The site on this cobalamin-binding protein from Actinomycetota posed a mixed chemical problem: hydrophobic side chains on its helices lay among aspartates and glutamates. A binder had to cover the nonpolar surface without burying those charges unpartnered. All structures and binding outcomes here were predicted in silico, not measured.

Target: MDWEADLKGAVVEGDEIKAAQVAKQALDEGADPLSLLQNGAVAGIREAGDIWHAGDYFLPDIILASEAYKEAAKTIEPLLSHGQFSYRGKVLIGAVEGDAHDIGKNIVVSLLKCASYEVIDLGVDVPLQDFVDKVRELEPDILGMGAYMTTTMRGMSEVIGLLDQAGLREKVRVILGGAAVTREYAKEIGADGYGADAAEAVELADHLTGGK

Starting antibody Fv: VH: DVQLQESGPSLVKPSQTLSLTCSVTGDLRLVKFLSWIRKFPGNRLEYMGYVSKTGITYYNPSLKSRISITRDTSKNQYYLDLNSVTTEDTATYYCANYNMDYWGQGTLVTVSA VL: DIVLTQSPATLSVTPGNSVSLSCRASQSVGNSLHWYQQKSHESPRLLIKYASTRESGIPSRFRGRGRGTRFRLSINSVETEDFGMYFCQQRKSEPRTFGGGTKLEIK

Modelled complex:
Amino acid sequence: MDWEADLKGAVVEGDEIKAAQVAKQALDEGADPLSLLQNGAVAGIREAGDIWHAGDYFLPDIILASEAYKEAAKTIEPLLSHGQFSYRGKVLIGAVEGDAHDIGKNIVVSLLKCASYEVIDLGVDVPLQDFVDKVRELEPDILGMGAYMTTTMRGMSEVIGLLDQAGLREKVRVILGGAAVTREYAKEIGADGYGADAAEAVELADHLTGGK
Amino acid sequence: DVQLQESGPSLVKPSQTLSLTCSVTGDLRLVKFLSWIRKFPGNRLEYMGYVSKTGITYYNPSLKSRISITRDTSKNQYYLDLNSVTTEDTATYYCANYNMDYWGQGTLVTVSA
Amino acid sequence: DIVLTQSPATLSVTPGNSVSLSCRASQSVGNSLHWYQQKSHESPRLLIKYASTRESGIPSRFRGRGRGTRFRLSINSVETEDFGMYFCQQRKSEPRTFGGGTKLEIK
């Protein structure tokens, strides 16, 4: 049995039940957990991302693939030695204070996980100081902020200012998104980038971490 | 395995709203996006749209603003509302998962005066 | 919208013989073309995904081929259970669209 090819295929197709089953059967038959993760599950989610970039997958396809990846990883990762697998980077993300729109943020979170980022999701309506406190505590590579109303997007500028006052601005890359935010506004307030949609947010994270 | 079942009225008058329910039982992991498809007399199939459990929607542009697909995740039910129907909306209506490998049995809705 | 044209509209065949059904797309869909079967009083059943990959549980007598704009579904040695409607469906572009169907009936 080519367990790695079967697992990769299940992840690409977004079949989370098959992905979990193949992962378990492979491990029960003595497959190497690191090889199974890298050449099966990770290879699958990367291929799904390639299909997405080619325009052959739509957003539900990539969400289903990310769920299949997650279920396979749940089975495999506990069997890895400490430090065997590493994320491409750490991303802290949330919707700014006053903004409770979570659909766009949740899509970005899913796609970042598919791209092998460690994602800490602060949720919605996040107090502006909490972004700063979490950046200090967790030392992420990227801070992502979303705003979906013109009244809430001003909080983004305030967070950037608070990071600067705290001496943290140069220690984290800041990306912005959401329906209210424009590329021009992101440049004006000194963000490191702007993602017009969830796919662009992931591409931007890739560029900012040097993980081409 | 998962079972999908459509329910609702079999007769709707023109200009009214057609409202259908899809009930999902069994392994709910198989249905993360719920789609509606209809089959007209003469065997023409039309993909109508989908909704996810978290509220992400897609609607076929041919239905413009007449369509609404919603859900109640606590009941594992999904809803189709089609406004301002005409006799041209007479069809068998199906719910299915996103990849359309699991389908309900279908329910015939006739639009007539 | 991508228009799928199926031919023939009706295909009469004696059980045991082989048939081939055609689906033509108005523009390239790559391999993003699926085949469904619908028997009387049943829901559609997925047979072939991505032009050539059989769904689990589908007999090997069903074979799909094609890419781009021209696709075929072959049924070798038709069995009595195979009679019904066959639809192609593309998912290259939203909205996903279906062909008009081919009715496979006993000769």

HC and LC mark the binder's heavy and light chains, each numbered sequentially; all other residues are the target's.

## Variant 1: HC 33

HC Phe33→Met replaced a CDR-H1 ring that rested on Pro60, Ile63 and Leu64. It yielded a binder predicted to grip the target far less firmly than the starting design. No reliable pose emerged. Methionine is also hydrophobic, so the patch probably needed the ring's flat, rigid shape.

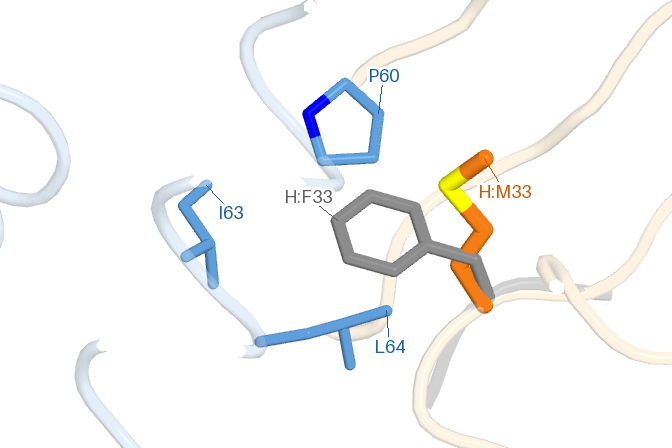
HC Phe33→Met overlaid on the earlier pose near Pro60, Ile63 and Leu64, with the old side chain gray, the new one orange and target residues blue. In every panel, a dashed line is a polar contact in that particular model; the discussion ignores those that don't recur across predictions.

## Variant 2: HC 50 and LC 92

HC Tyr50→Leu + LC Lys92→Leu changed a ring lying against Pro60 and a lysine salt-bridged to Asp56. The pair likely made a much looser binder than the start. Its placement was uncertain, and either the lost ring or the lost charge could have been responsible.

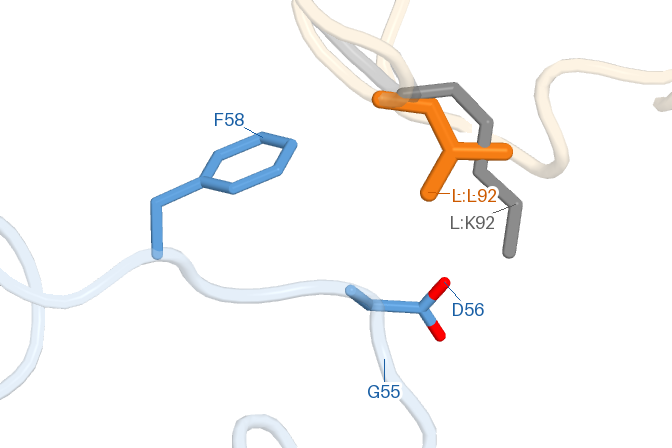
LC Lys92→Leu overlaid on the earlier pose near Gly55, Asp56 and Phe58.

## Variant 3: HC 27, 29 and 33

In HC Asp27→Glu + HC Arg29→Trp + HC Phe33→Gly, the aspartate had grazed Ile17, the arginine had lain against Glu16 and Ile17, and the phenylalanine had covered the Pro60 patch. Predicted binding fell sharply, with no dependable pose. Glycine would leave that patch bare, though the other mutations may have contributed.

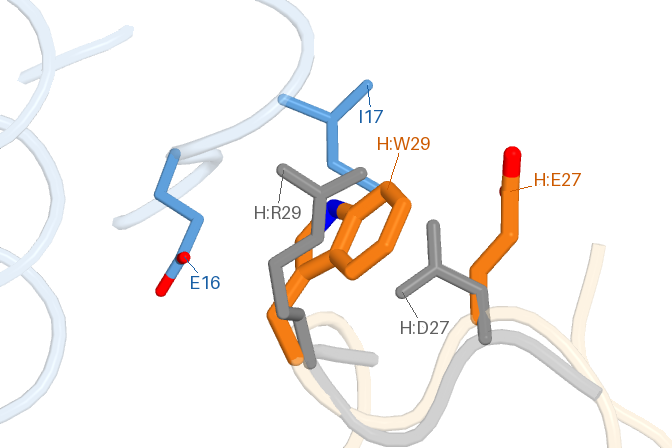
HC Arg29→Trp + HC Asp27→Glu overlaid on the earlier pose beside Glu16 and Ile17.

## Variant 4: HC 33 and 98

HC Phe33→Trp + HC Tyr98→Leu altered two rings that shared Pro60 and Leu64; the CDR-H3 tyrosine also hydrogen-bonded to Asp61. The complex was predicted to form far less readily, and its geometry was unresolved. Tryptophan may have been too bulky, and leucine could not supply the hydrogen bond.

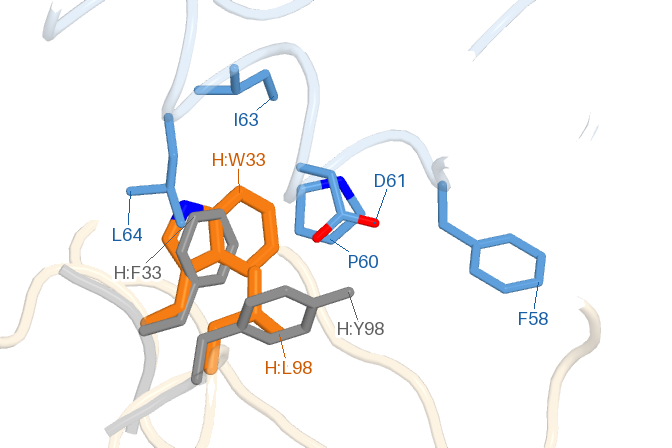
HC Tyr98→Leu + HC Phe33→Trp near Pro60, Asp61, Ile63 and Leu64.

## Variant 5: HC 32, 56 and 99

HC Lys32→Asp + HC Ile56→Met + HC Asn99→Gly replaced a lysine paired with Glu16, an isoleucine against Ile103, and an asparagine brushing Glu13, Asp61 and Leu64. This binder was expected to engage the target much less tightly than the start, and it found no trustworthy pose. Placing a carboxylate near Glu16 and Glu67 was a plausible cause, though untested alone.

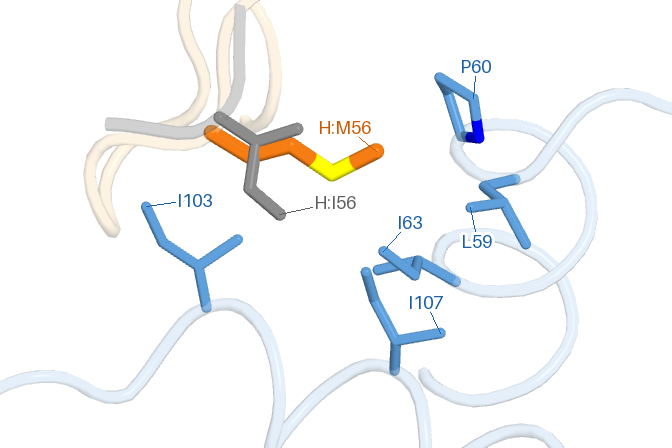
HC Ile56→Met near Leu59, Pro60, Ile63, Ile103 and Ile107.

## Variant 6: HC 30 and 52

HC Leu30→Tyr + HC Ser52→Tyr changed a leucine on Ile17 and a CDR-H2 serine with no lasting contact. The result was predicted to grip more firmly than the start and became the best design so far. HC Tyr30 stayed on Ile17, while HC Tyr52 just reached Ile63 and Asn106. The rings may have covered more surface, but their contributions could not be separated.

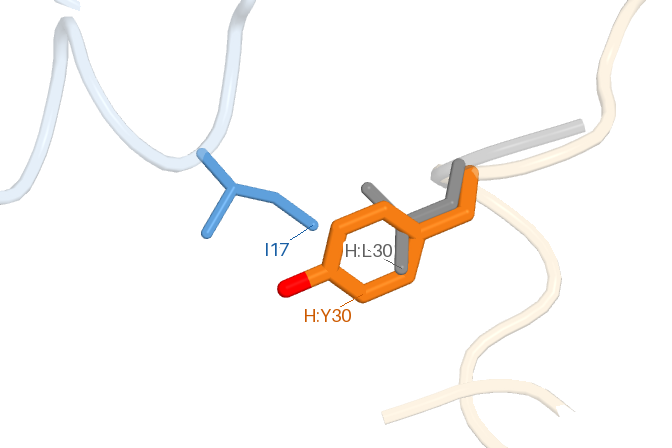
HC Leu30→Tyr beside Ile17.

## Variant 7: HC 30, HC 33 and LC 93

HC Tyr30→Val + HC Phe33→Ile + LC Ser93→Phe altered the residues on Ile17, on the Pro60 patch and at the fringe of Phe58. This likely made a far looser binder than variant 6. HC Val30 kept Ile17 and LC Phe93 only skimmed Phe58, but HC Ile33 lost Ile63, and the salt bridge from LC Arg91 to Asp61 disappeared. New packing by HC Asp27 on Ile17 and HC Tyr52 on Ile63 apparently could not compensate.

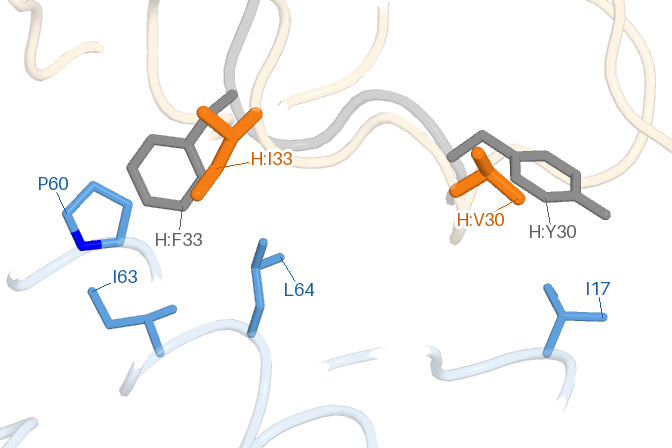
HC Phe33→Ile + HC Tyr30→Val with Ile17, Pro60, Ile63 and Leu64.

## Variant 8: HC 56

HC Ile56→Tyr enlarged a CDR-H2 residue that touched Ile103. It improved predicted binding over variant 6 and was carried forward. The ring spanned Leu59 and Ile103, and nearby HC Tyr52 gained a hydrogen bond to Asn106. The broader side chain probably filled out this hydrophobic edge and settled its neighbor.

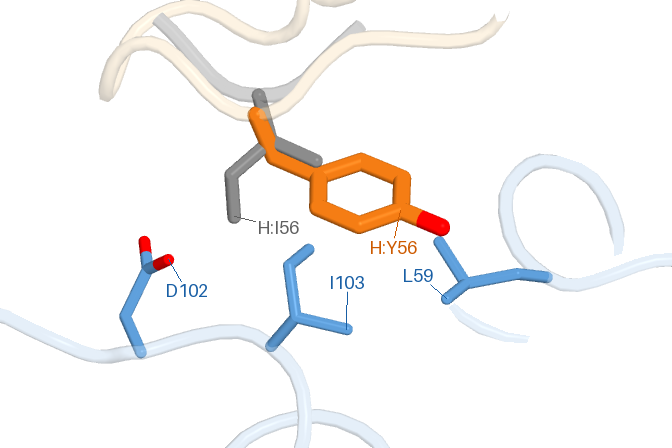
HC Ile56→Tyr with Leu59, Asp102 and Ile103.

## Variant 9: HC 52

HC Tyr52→Arg replaced the ring now resting on Ile103 and bonded to Asn106. The modelled complex formed less readily than that of variant 8. Arginine kept Ile103 and made a salt bridge to Asp102, but gave up Asn106. An ion pair with a flexible side chain seemingly could not repay the lost ring and hydrogen bond.

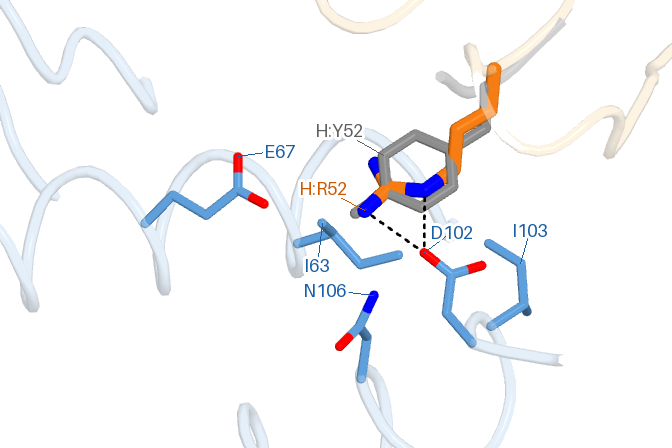
HC Tyr52→Arg near Asp102, Ile103 and Asn106.

## Variant 10: LC 53

LC Thr53→Lys added a charge at a CDR-L2 position with no regular target contact. This binder was predicted to engage about as tightly as variant 8, which remained the best design so far. The lysine found no stable partner either, which would explain the neutral result.

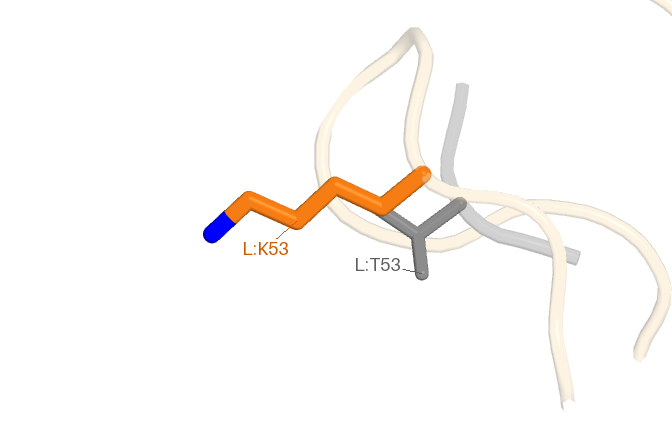
LC Thr53→Lys, with no target residue close enough to draw.

## Variant 11: HC 33, HC 98 and LC 50

HC Phe33→Met + HC Tyr98→Lys + LC Tyr50→His changed both rings over Pro60 and Leu64, along with a tyrosine that brushed Tyr57. The predicted grip was far weaker than in variant 8, with no credible pose. Lysine could in principle pair with Asp61, but it did not rescue a design carrying the methionine already disfavored alone.

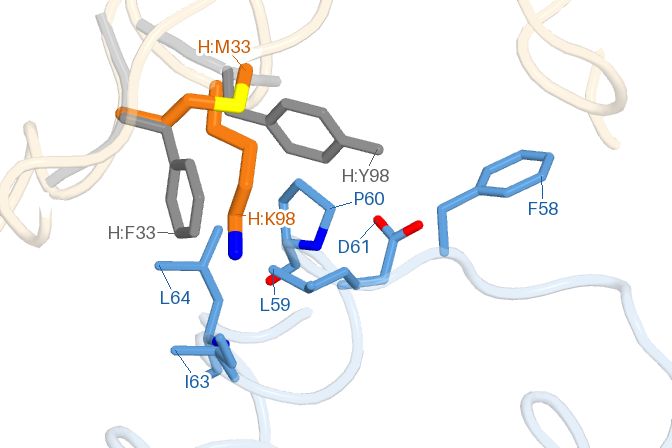
HC Tyr98→Lys + HC Phe33→Met overlaid on the earlier pose near Leu59, Pro60, Asp61, Ile63 and Leu64.

## Variant 12: HC 29 and 33

HC Arg29→Tyr + HC Phe33→Tyr replaced the arginine on Glu16 and Ile17 and added a hydroxyl to the ring on Leu59, Pro60, Ile63 and Leu64. This likely made a much looser binder than variant 8, one that could not be placed with confidence. The hydroxyl may have suited the nonpolar patch poorly, or the arginine's charge may have been missed.

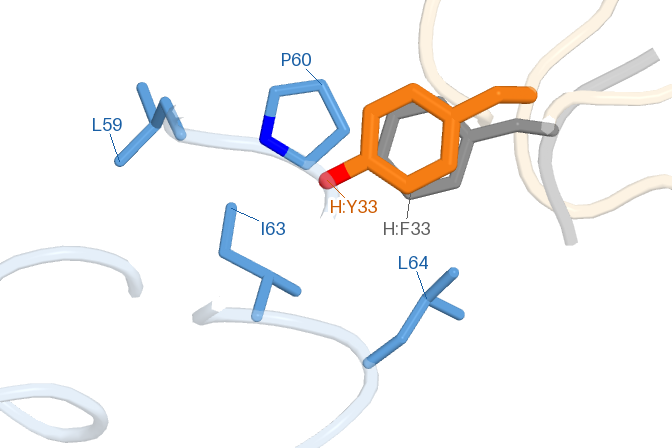
HC Phe33→Tyr with Leu59, Pro60, Ile63 and Leu64.

## Variant 13: HC 54, HC 101 and LC 53

HC Thr54→Ser + HC Asp101→Ile + LC Thr53→Lys changed a threonine that touched and hydrogen-bonded to Asp102, plus two residues without steady contacts. Predicted binding improved over variant 8, and all three were kept. HC Ser54 retained the hydrogen bond, HC Ile101 stayed off the target, and LC Lys53 now paired with Glu13. Since that lysine had done essentially nothing alone, the gain probably depended on the accompanying mutations, perhaps through a reduction in negative charge.

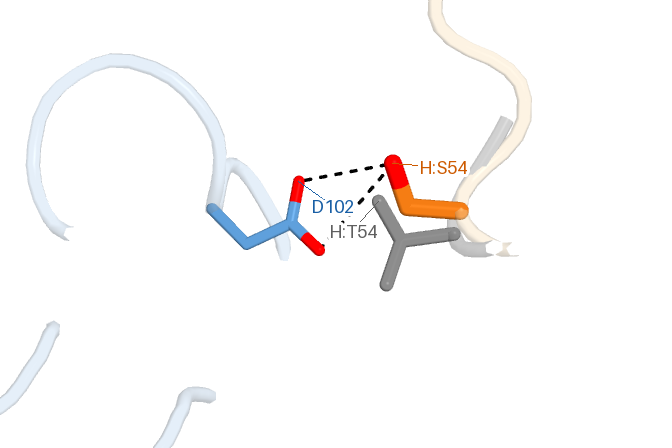
HC Thr54→Ser beside Asp102.

## Variant 14: HC 99

HC Asn99→Phe replaced the CDR-H3 asparagine that lightly touched Glu13, Asp61 and Leu64. The complex was computed to form less readily than that of variant 13. The ring packed against Leu64, but LC Arg91 lost its salt bridge to Asp61, suggesting that the added bulk disturbed a more valuable interaction.

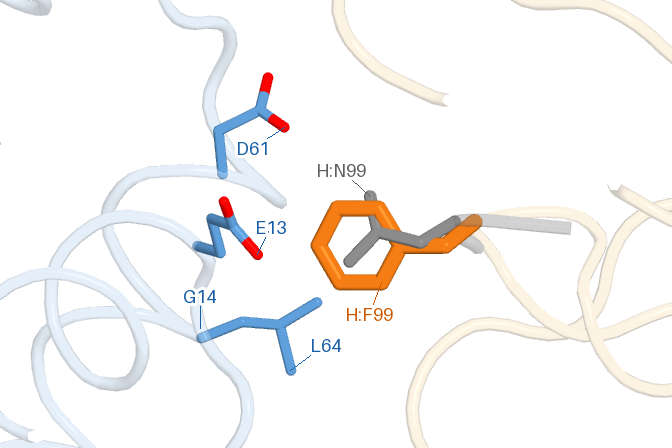
HC Asn99→Phe among Glu13, Gly14, Asp61 and Leu64.

## The resulting design

Variant 13 was the best overall, with a confidently modelled interface and far better predicted binding than the start. It carried HC Leu30→Tyr + HC Ser52→Tyr + HC Thr54→Ser + HC Ile56→Tyr + HC Asp101→Ile + LC Thr53→Lys.

Final sequence: VH: DVQLQESGPSLVKPSQTLSLTCSVTGDLRYVKFLSWIRKFPGNRLEYMGYVYKSGYTYYNPSLKSRISITRDTSKNQYYLDLNSVTTEDTATYYCANYNMIYWGQGTLVTVSA VL: DIVLTQSPATLSVTPGNSVSLSCRASQSVGNSLHWYQQKSHESPRLLIKYASKRESGIPSRFRGRGRGTRFRLSINSVETEDFGMYFCQQRKSEPRTFGGGTKLEIK

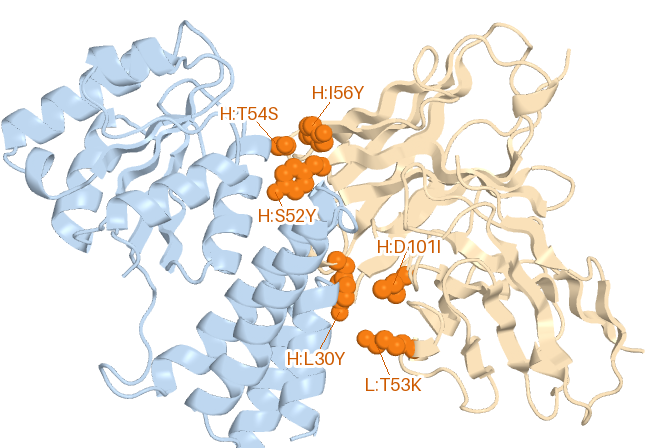
The final complex, with the target pale blue, the binder pale orange and the mutated side chains as orange spheres.

The predictions favored an aromatic center, with HC Phe33 on Leu59, Pro60, Ile63 and Leu64, flanked by HC Tyr50 and by HC Tyr98 with its hydrogen bond to Asp61. Every variant that replaced HC Phe33 fared far worse, although only methionine was tested alone. At the edges, they favored tyrosines at HC 56 for Leu59 and Ile103 and at HC 52 for Ile103 and Asn106. HC Tyr30 on Ile17 and a small hydroxyl at HC 54 for Asp102 had less direct support.

The acidic rim was best met by positive side chains: HC Lys32 for Glu16 and Glu67, LC Lys49 and LC Lys53 for Glu13, LC Arg91 for Asp61, and LC Lys92 for Asp56. The predictions argued against reshaping the central rings, trading HC Tyr52 for an ion pair, or adding bulk at HC 99 at the expense of the Asp61 salt bridge.